Designing a minibinder for a plastocyanin-like domain

The target is a plastocyanin-like domain-containing protein from Alphaproteobacteria, possibly just one domain of it.

Target sequence: MVAANAVDLSLETSLSAAKPLGLRDADITIPLRLGGDMNQYVWSLNGSTWPNPDVLMIKAGQRVVIDMTNHSMMSHPMHLHGHAFQVVAINGQTLNGAVRDTVLVPPMGGVRIAFDADNQGRWALHCHNLFHMMSGMMTEVRYAGVV

The site comprises a short helix and the neighbouring strands and loops. The binder has 93 residues and initially has no reliably predicted position on the target.

Starting binder: ESFFEQLLDDFEDEEGFEEDEEEMWKFAKGNGFSKDEIEVLKELYKNGRHKEFWFLLQIFLFKQFAKKYKGFLDDKTLKRIEKLAEAFFNAYN

Folding the sequences together gives this model.
Amino acid sequence: MVAANAVDLSLETSLSAAKPLGLRDADITIPLRLGGDMNQYVWSLNGSTWPNPDVLMIKAGQRVVIDMTNHSMMSHPMHLHGHAFQVVAINGQTLNGAVRDTVLVPPMGGVRIAFDADNQGRWALHCHNLFHMMSGMMTEVRYAGVV
Amino acid sequence: ESFFEQLLDDFEDEEGFEEDEEEMWKFAKGNGFSKDEIEVLKELYKNGRHKEFWFLLQIFLFKQFAKKYKGFLDDKTLKRIEKLAEAFFNAYN
């Protein structure tokens, strides 16, 4: 018998944004695979670890979707700097969810987030568990033309 | 705002952090903390001094970031790391 520590989707699905994003097709959908394990204690994004991440390139004006899939046995609270994002799917279930800057991605699960590329810069995207971040789970969201 | 300054804001805004002892051991094994740094962290955690544990962990994390991310640091960021390290040293003397 296995005791499961499943994320309670009913709480997240009950939340709604005070100001959701307008309806709009994604201009780009970027896969982000969360990886790692407790044994090596290396936590990765798209098979890469900071400081050599798989940089996520976007362009100003885009509706960006980041499709996070967690291929590890641990939850990862993923935090994006510079933007508020809307949670638009959890484990394949589409939501008109909360607007926030951090969302928990459950073990072996998925979360899709959407935001508008309206804040030119180079922005961190990382696991907010500082142990995971320091062990490689950080990447950059970079706007085209920013050096 | 530099990439590292973004992360420092996260550290400064954090209060109280639930720690998984298993995570601490695995982290220490993989991330370049010195033996002395690990021993101090372990002693604080074991003795229930969780605020001091968290404060010290942040200082050591800042130092590791400074080492790993030389190309992303400016002088302002380096001074901020040095001030945090000094504050820790003073708090424990």
């Amino acid at each position: 018998m296995v005791a499961a520590n499943a994320v309670d989707l009913s709480l997240e699905t009950s939340l709604s944004a005070a100001k959701p994003l307008g309806l709009r097709d994604a201009d780009i959908t970027i896969p982000l695979r969360l990886g790692g394990d407790m044994n090596q204690y290396v936590w990765s994004l798209n098979g890469s670890t900071w400081p050599n991440p798989d940089v996520l390139m976007i362009k100003a004006g885009q509706r960006v979707v980041i499709d996070m899939t967690n291929h590890s046995m641990m939850s990862h609270p993923m935090h994006l700097h510079g933007h508020a994002f809307q949670v638009v799917a959890i484990n394949g279930q589409t939501l008109n969810g909360a607007v926030r800057d951090t969302v928990l991605v459950p073990p072996m699960g998925g979360v899709r987030i959407a935001f508008d590329a309206d804040n030119q810069g180079r922005w961190a995207l990382h696991c907010h568990n500082l142990f995971h971040m320091m062990s490689g789970m950080m990447t950059e969201v970079r706007y085209a033309g920013v050096v | 705002e530099s990439f590292f300054e973004q992360l420092l804001d996260d550290f400064e805004d954090e209060e109280g952090f639930e720690e998984d002892e298993e995570e601490m051991w695995k982290f220490a094994k993989g991330n370049g903390f010195s033996k002395d740094e690990i021993e101090v962290l372990k002693e604080l955690y074991k003795n229930g001094r969780h605020k001091e544990f968290w404060f010290l962990l942040q200082i050591f994390l800042f130092k590791q970031f400074a080492k790993k991310y030389k190309g992303f640091l400016d002088d302002k960021t380096l001074k901020r790391i040095e001030k945090l390290a000094e504050a820790f040293f003073n708090a424990y003397n």

Every structure and effect here comes from computational prediction, not measurement. Each mutant makes its swaps in the binder that is the running best.

1. Problem: The swaps are G16->F in a loop and G30->H in helix 2, where neither glycine has dependable contacts. Comment on whether they favour or disfavour predicted binding. Solution: They favour it, and both are kept. F16 lies against target H126, H128, L130 and M133, and H30 against target Q40 and Y41. Side chains where there were none probably supply packing surface, though their separate contributions are unknown.

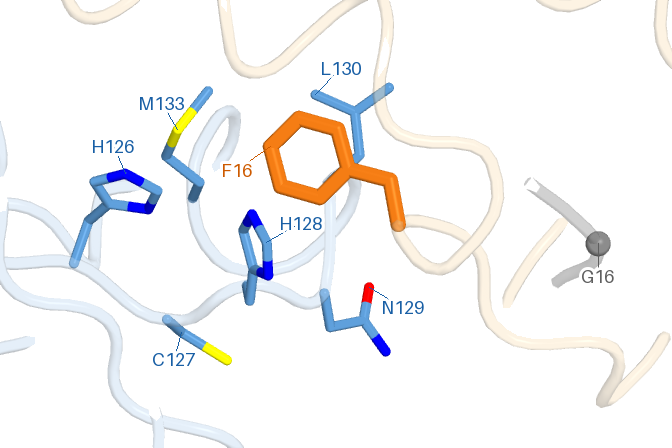
G16->F near target H126, H128, L130 and M133, with the old binder overlaid on the new pose, the old residue gray, the new orange and the target blue. In every panel, a dashed line is a polar contact in that particular model; the description keeps to bonds found in a majority of the models.

2. Problem: In helix 1, Q6 touches target H81 and W123 and hydrogen-bonds to the target backbone at R122 and A124. In helix 4, L57 touches target F131. Do Q6->W and L57->M improve modelled binding, or are they a liability? Solution: They are a severe liability and are dropped. The binder can no longer be placed reliably. Tryptophan may be too bulky here, but either swap could be responsible.

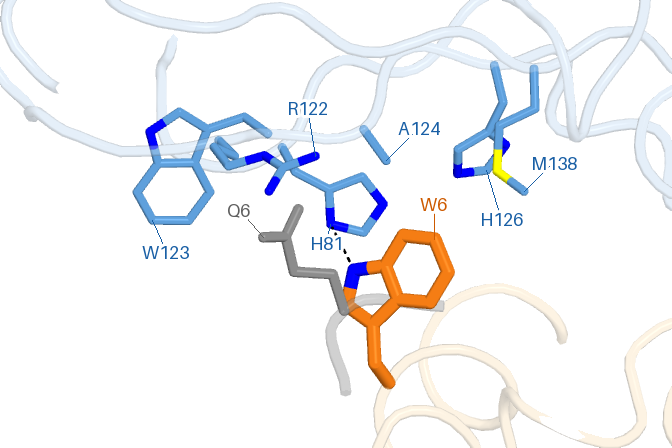
Q6->W near target H81, R122, W123 and A124.

3. Problem: M24, in helix 2, rests on target F131. What would you expect M24->L to do to binding strength, if anything? Solution: Probably nothing, by the prediction, so M24 stays. Leucine meets the same ring, suggesting that a similarly sized hydrophobic side chain serves equally well.

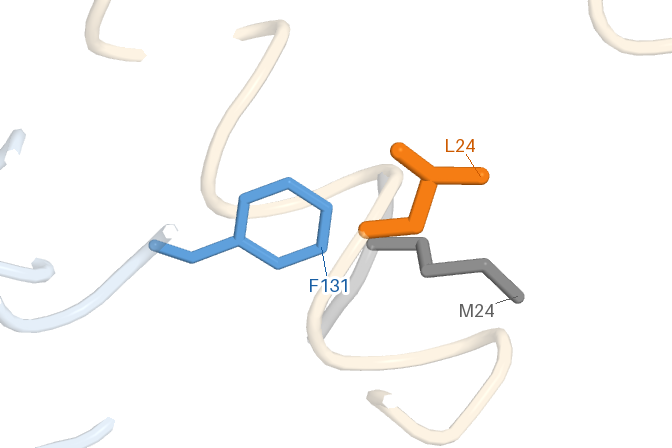
M24->L beside target F131.

4. Problem: In helix 1, F3 contacts target W50, W123, A124 and E140, while D10 hydrogen-bonds to target H81 and H126. Do F3->I and D10->Y favour or disfavour predicted binding? Solution: They do neither and are set aside. I3 trades target W50 for R122. Y10 lies against target H126, H128 and M133 and hydrogen-bonds to the H128 backbone. The new contacts may offset those lost.

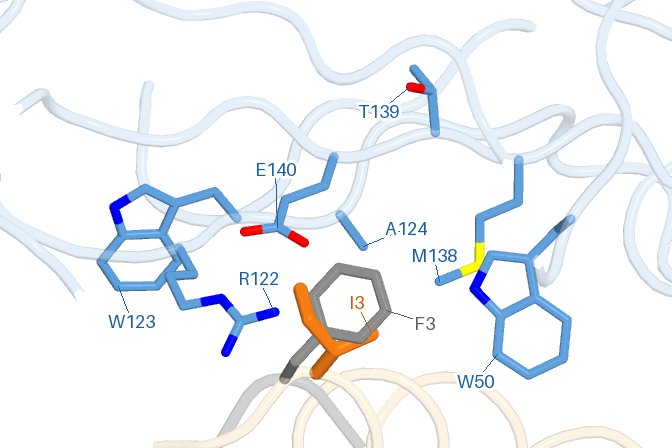
F3->I near target W50, R122, W123, A124 and E140.

5. Problem: K26, in helix 2, touches target M38 and Y41; F62, in helix 4, has no lasting target contact. Do K26->I and F62->L improve modelled binding, or are they a liability? Solution: They improve it greatly and join the running best. I26 keeps only target Y41, and L62 stays off the interface. Elsewhere, binder D10 gains a hydrogen bond to target H128, and binder K68 reaches target M134. Isoleucine may suit the tyrosine ring better than charged lysine, or L62 may help the helices settle.

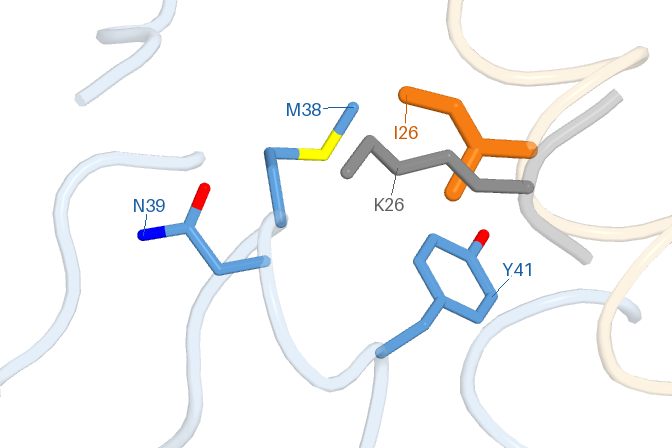
K26->I near target M38, N39 and Y41.

6. Problem: M24 rests on target F131, while Q58, in helix 4, has no regular target partner. What would you expect M24->N and Q58->F to do to binding strength? Solution: They are predicted to weaken it sharply and are discarded. N24 still meets target F131 and F58 finds no partner, but binder F4 and F11 lose target W50 and L130, respectively. Polar asparagine probably suits the ring less than methionine or leucine, although F58 may share the blame.

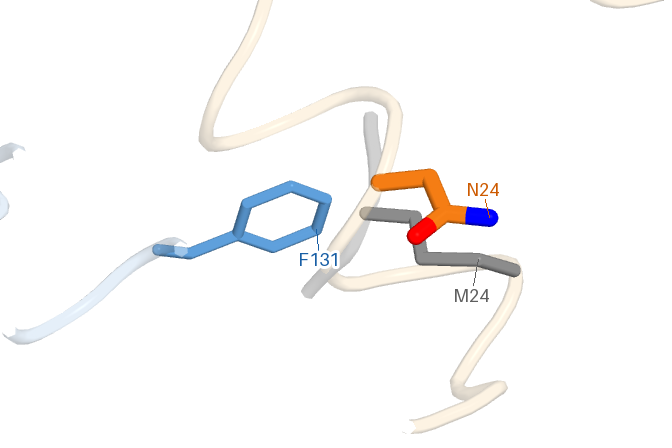
M24->N beside target F131.

7. Problem: In helix 4, K68 touches target M134 and hydrogen-bonds to its backbone, while Y69 contacts target W50 and M138. Comment on whether K68->R and Y69->F favour or disfavour computed binding. Solution: They disfavour it and are not kept. F69 retains both partners, and R68 keeps the hydrogen bond without the packing. Binder F4 and F72 lose target W50 and P51, so these conservative swaps may loosen this edge.

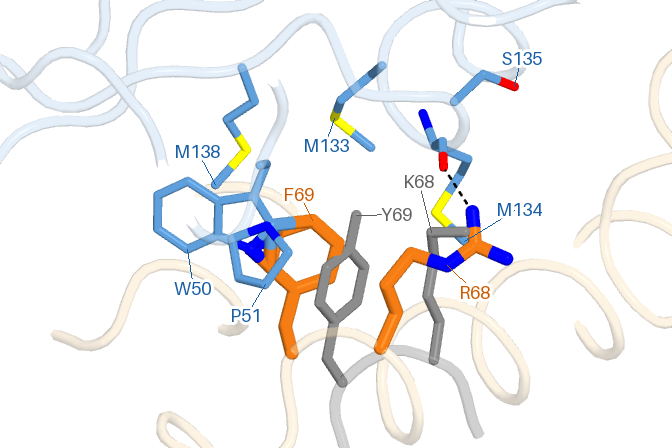
K68->R and Y69->F near target W50, P51, M134 and M138.

8. Problem: F27, in helix 2, sits among target Y41, F131 and M134; F65, in helix 4, only grazes that methionine. Do F27->W and F65->Y improve predicted binding, or are they a liability? Solution: They are a major liability, so both phenylalanines stay. W27 keeps its partners and hydrogen-bonds to target S135, while Y65 settles against target M134. However, binder F4, D10 and E23 each lose an interaction, suggesting that added bulk shifts the binder.

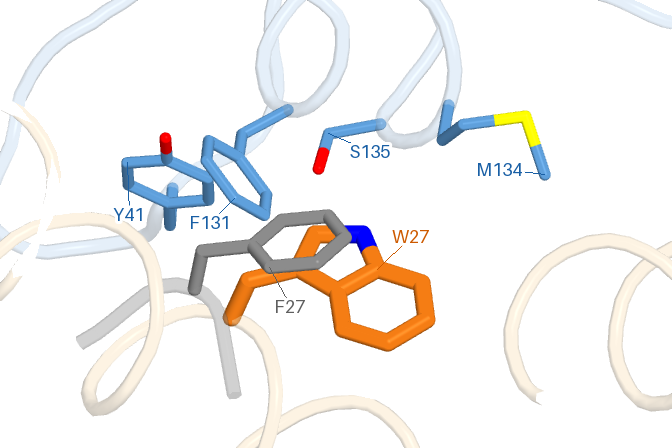
F27->W near target Y41, F131, M134 and S135.

9. Problem: Q6 touches target H81 and W123 and bonds to the nearby backbone; loop residue F72 touches target P51. What would you expect Q6->M and F72->Y to do to binding strength? Solution: The prediction shows little change, and the running best stands. Both new residues keep that packing, but M6 loses the hydrogen bonds. These may be dispensable, or offset by a new bond from binder H30 to the backbone of target Q40.

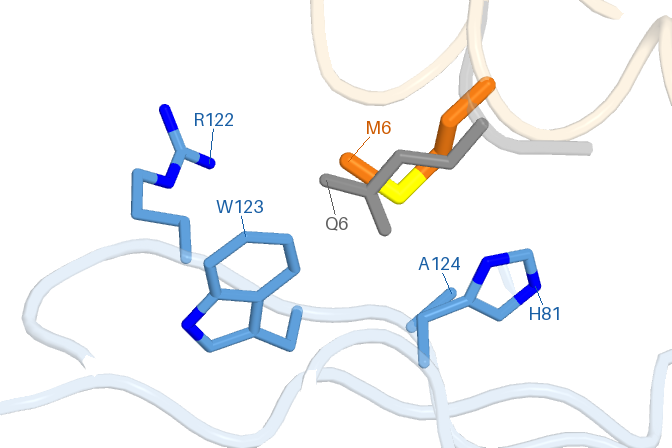
Q6->M near target H81, R122, W123 and A124.

10. Problem: K51, in helix 4, makes no consistent target contact. Does K51->E favour or disfavour modelled binding? Solution: It favours it and is carried forward. E51 also stays clear of the target, while binder H30 gains contact with target Q40. The charge reversal may act indirectly; the contacts do not explain how.

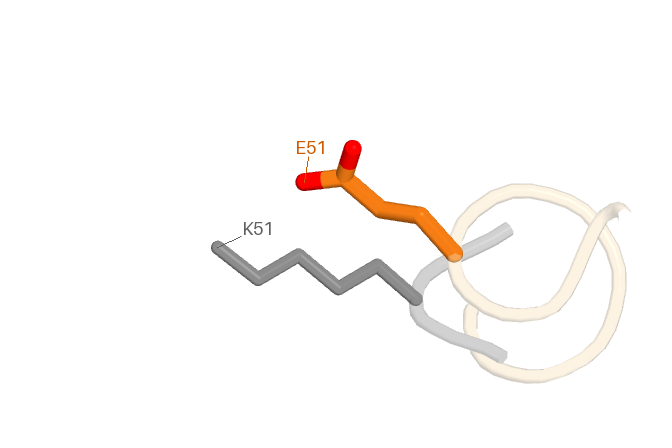
K51->E, with no target residue near enough to draw.

11. Problem: D10 hydrogen-bonds to target H81 and H126 and leans on target H128. Does D10->F improve predicted binding, or is it a liability? Solution: It is a serious liability and is rejected. F10 contacts target L130 and F131 instead of the histidines. This position probably needs a hydrogen-bonding side chain, which aspartate and the earlier tyrosine offer and phenylalanine cannot.

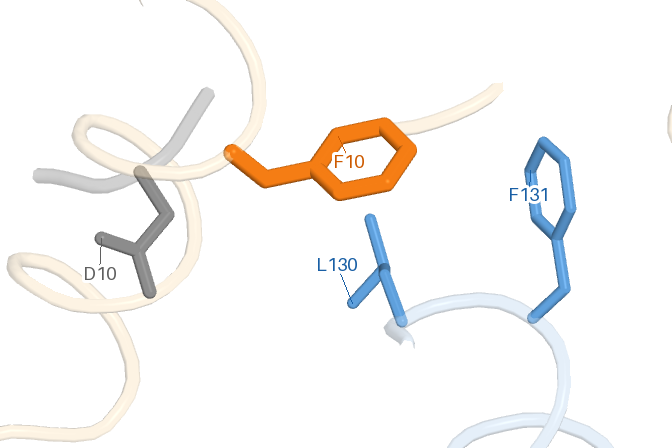
D10->F near target L130 and F131, with the old binder overlaid on the new pose.

12. Problem: F3 contacts target W50, W123, A124, M138 and E140, and H30 contacts target Q40 and Y41. What would you expect F3->L and H30->F to do to binding strength? Solution: Computed binding is much weaker, and neither is kept. F30 retains its partners, but L3 loses target M138 and E140, and binder F4, Y69 and F72 lose nearby contacts. Leucine may fill this patch poorly, but isoleucine is tolerated in mutant 4, so F30 may matter too.

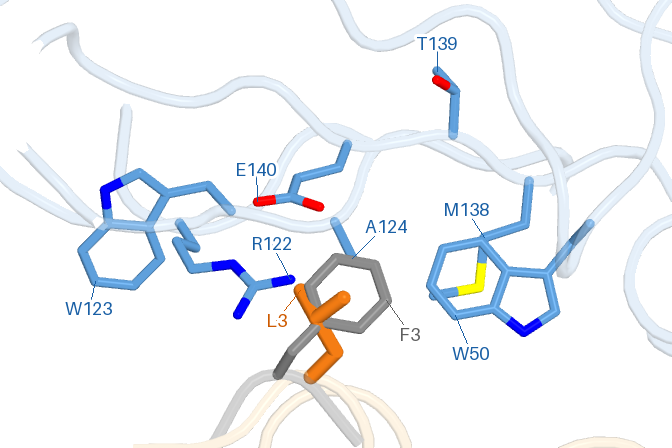
F3->L near target W50, W123, A124, M138 and E140.

13. Problem: F27 nestles against target Y41, F131 and M134. Comment on whether F27->Y favours or disfavours predicted binding. Solution: It disfavours it, and F27 stays. Y27 has the same partners, but despite gains elsewhere, binder D13 and E23 lose target H128 and M74, respectively. Like tryptophan, tyrosine adds size and polarity that this largely hydrophobic spot may accommodate poorly.

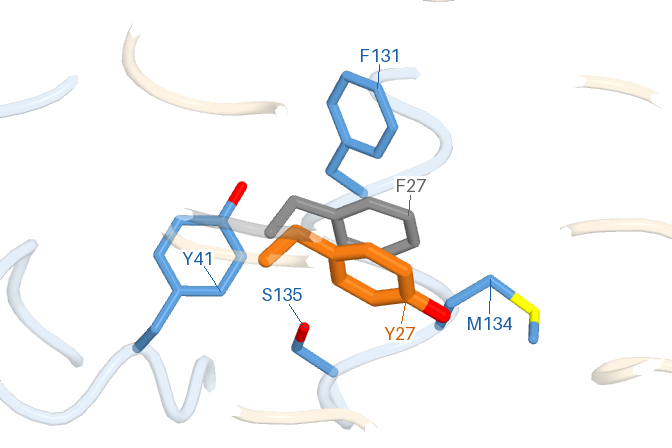
F27->Y near target Y41, F131 and M134.

14. Problem: F11, in helix 1, lies against target L130. Does F11->H improve modelled binding, or is it a liability? Solution: It is a large liability and is dropped. H11 merely brushes target L130, and binder L61 moves from target F131 to L130. A smaller, polar ring probably covers the leucine poorly.

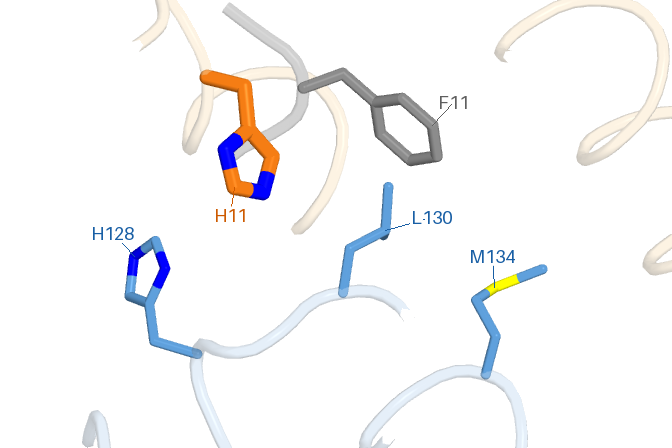
F11->H near target H128, L130 and M134.

15. Problem: F16 now touches target L130, and Y69 touches target W50 and M138. What would you expect F16->E and Y69->P to do to binding strength? Solution: They are predicted to weaken it greatly and are discarded. E16 has no lasting target contact, and P69 reaches only target P51. Losing both aromatic rings is a plausible cause, and proline may also disturb helix 4.

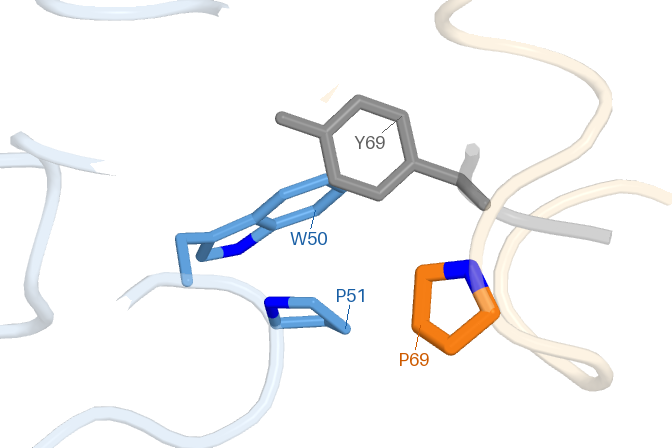
Y69->P near target W50 and P51, with the old binder overlaid on the new pose.

16. Problem: F11 covers target L130. Does F11->I favour or disfavour computed binding? Solution: It disfavours it, though less than histidine does, and F11 remains. I11 still contacts target L130, but binder D13 and L61 lose target H128 and F131, respectively. Hydrophobicity seems to do part of the job, and phenylalanine's broad ring the rest.

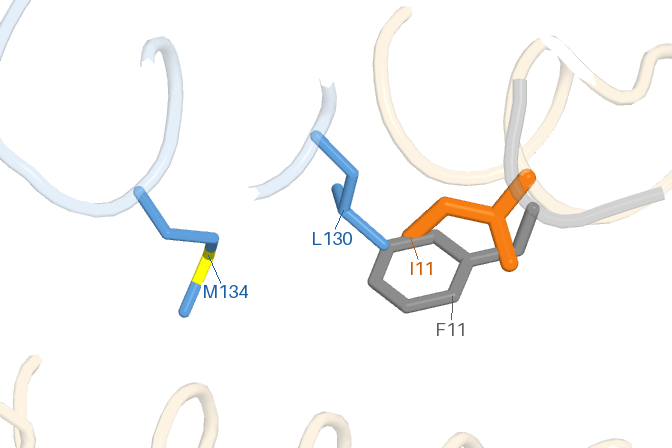
F11->I near target L130 and M134.

17. Problem: F4, in helix 1, rests against target W50. Does F4->Y improve predicted binding, or is it a liability? Solution: It improves it and is kept. Y4 preserves the packing and adds a hydrogen bond to target W50, while binder D10 gains one to target H79. The hydroxyl probably helps anchor the helix without sacrificing the ring contact.

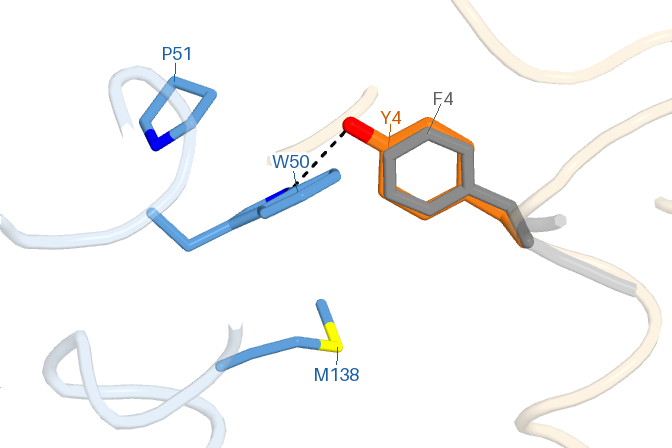
F4->Y near target W50, P51 and M138.

The overall best is mutant 17, carrying F4->Y, G16->F, K26->I, G30->H, K51->E and F62->L. Its interface is confidently modelled, and its predicted binding is far better than the starting binder's.

Final binder: ESFYEQLLDDFEDEEFFEEDEEEMWIFAKHNGFSKDEIEVLKELYKNGRHEEFWFLLQIFLLKQFAKKYKGFLDDKTLKRIEKLAEAFFNAYN

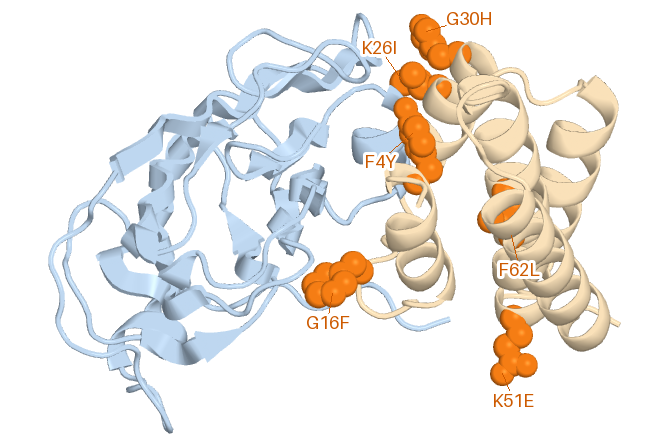
The final complex, with the target pale blue, the binder pale orange and the changed side chains as orange spheres.

The predictions favour hydrophobic cover around the target's short helix. Binder F11 meets target L130, and binder F27 meets target Y41, F131 and M134; phenylalanine fares best among the residues tried at both positions. Methionine or leucine at binder position 24 joins L57 and L61 around target F131. Binder I26 and H30 lie against target Y41, and binder F16 ends up against target P77, T102 and H128, although each of these arrives in a paired swap.

They also favour well-placed polar groups: aspartate at binder position 10 for target H79, H81, H126 and H128, and tyrosine at position 4 for target W50, which binder Y69 also touches. Binder F3 and Q6 cover the target strand around W123 and appear to allow some variation. Away from the interface, binder position 51 does better with glutamate than lysine.

The predictions argue against removing hydrogen-bonding ability at binder position 10, shrinking F11, or adding bulk and polarity at 27. Paired swaps suggest, less firmly, avoiding tryptophan at 6, glutamate at 16, asparagine at 24 and proline at 69.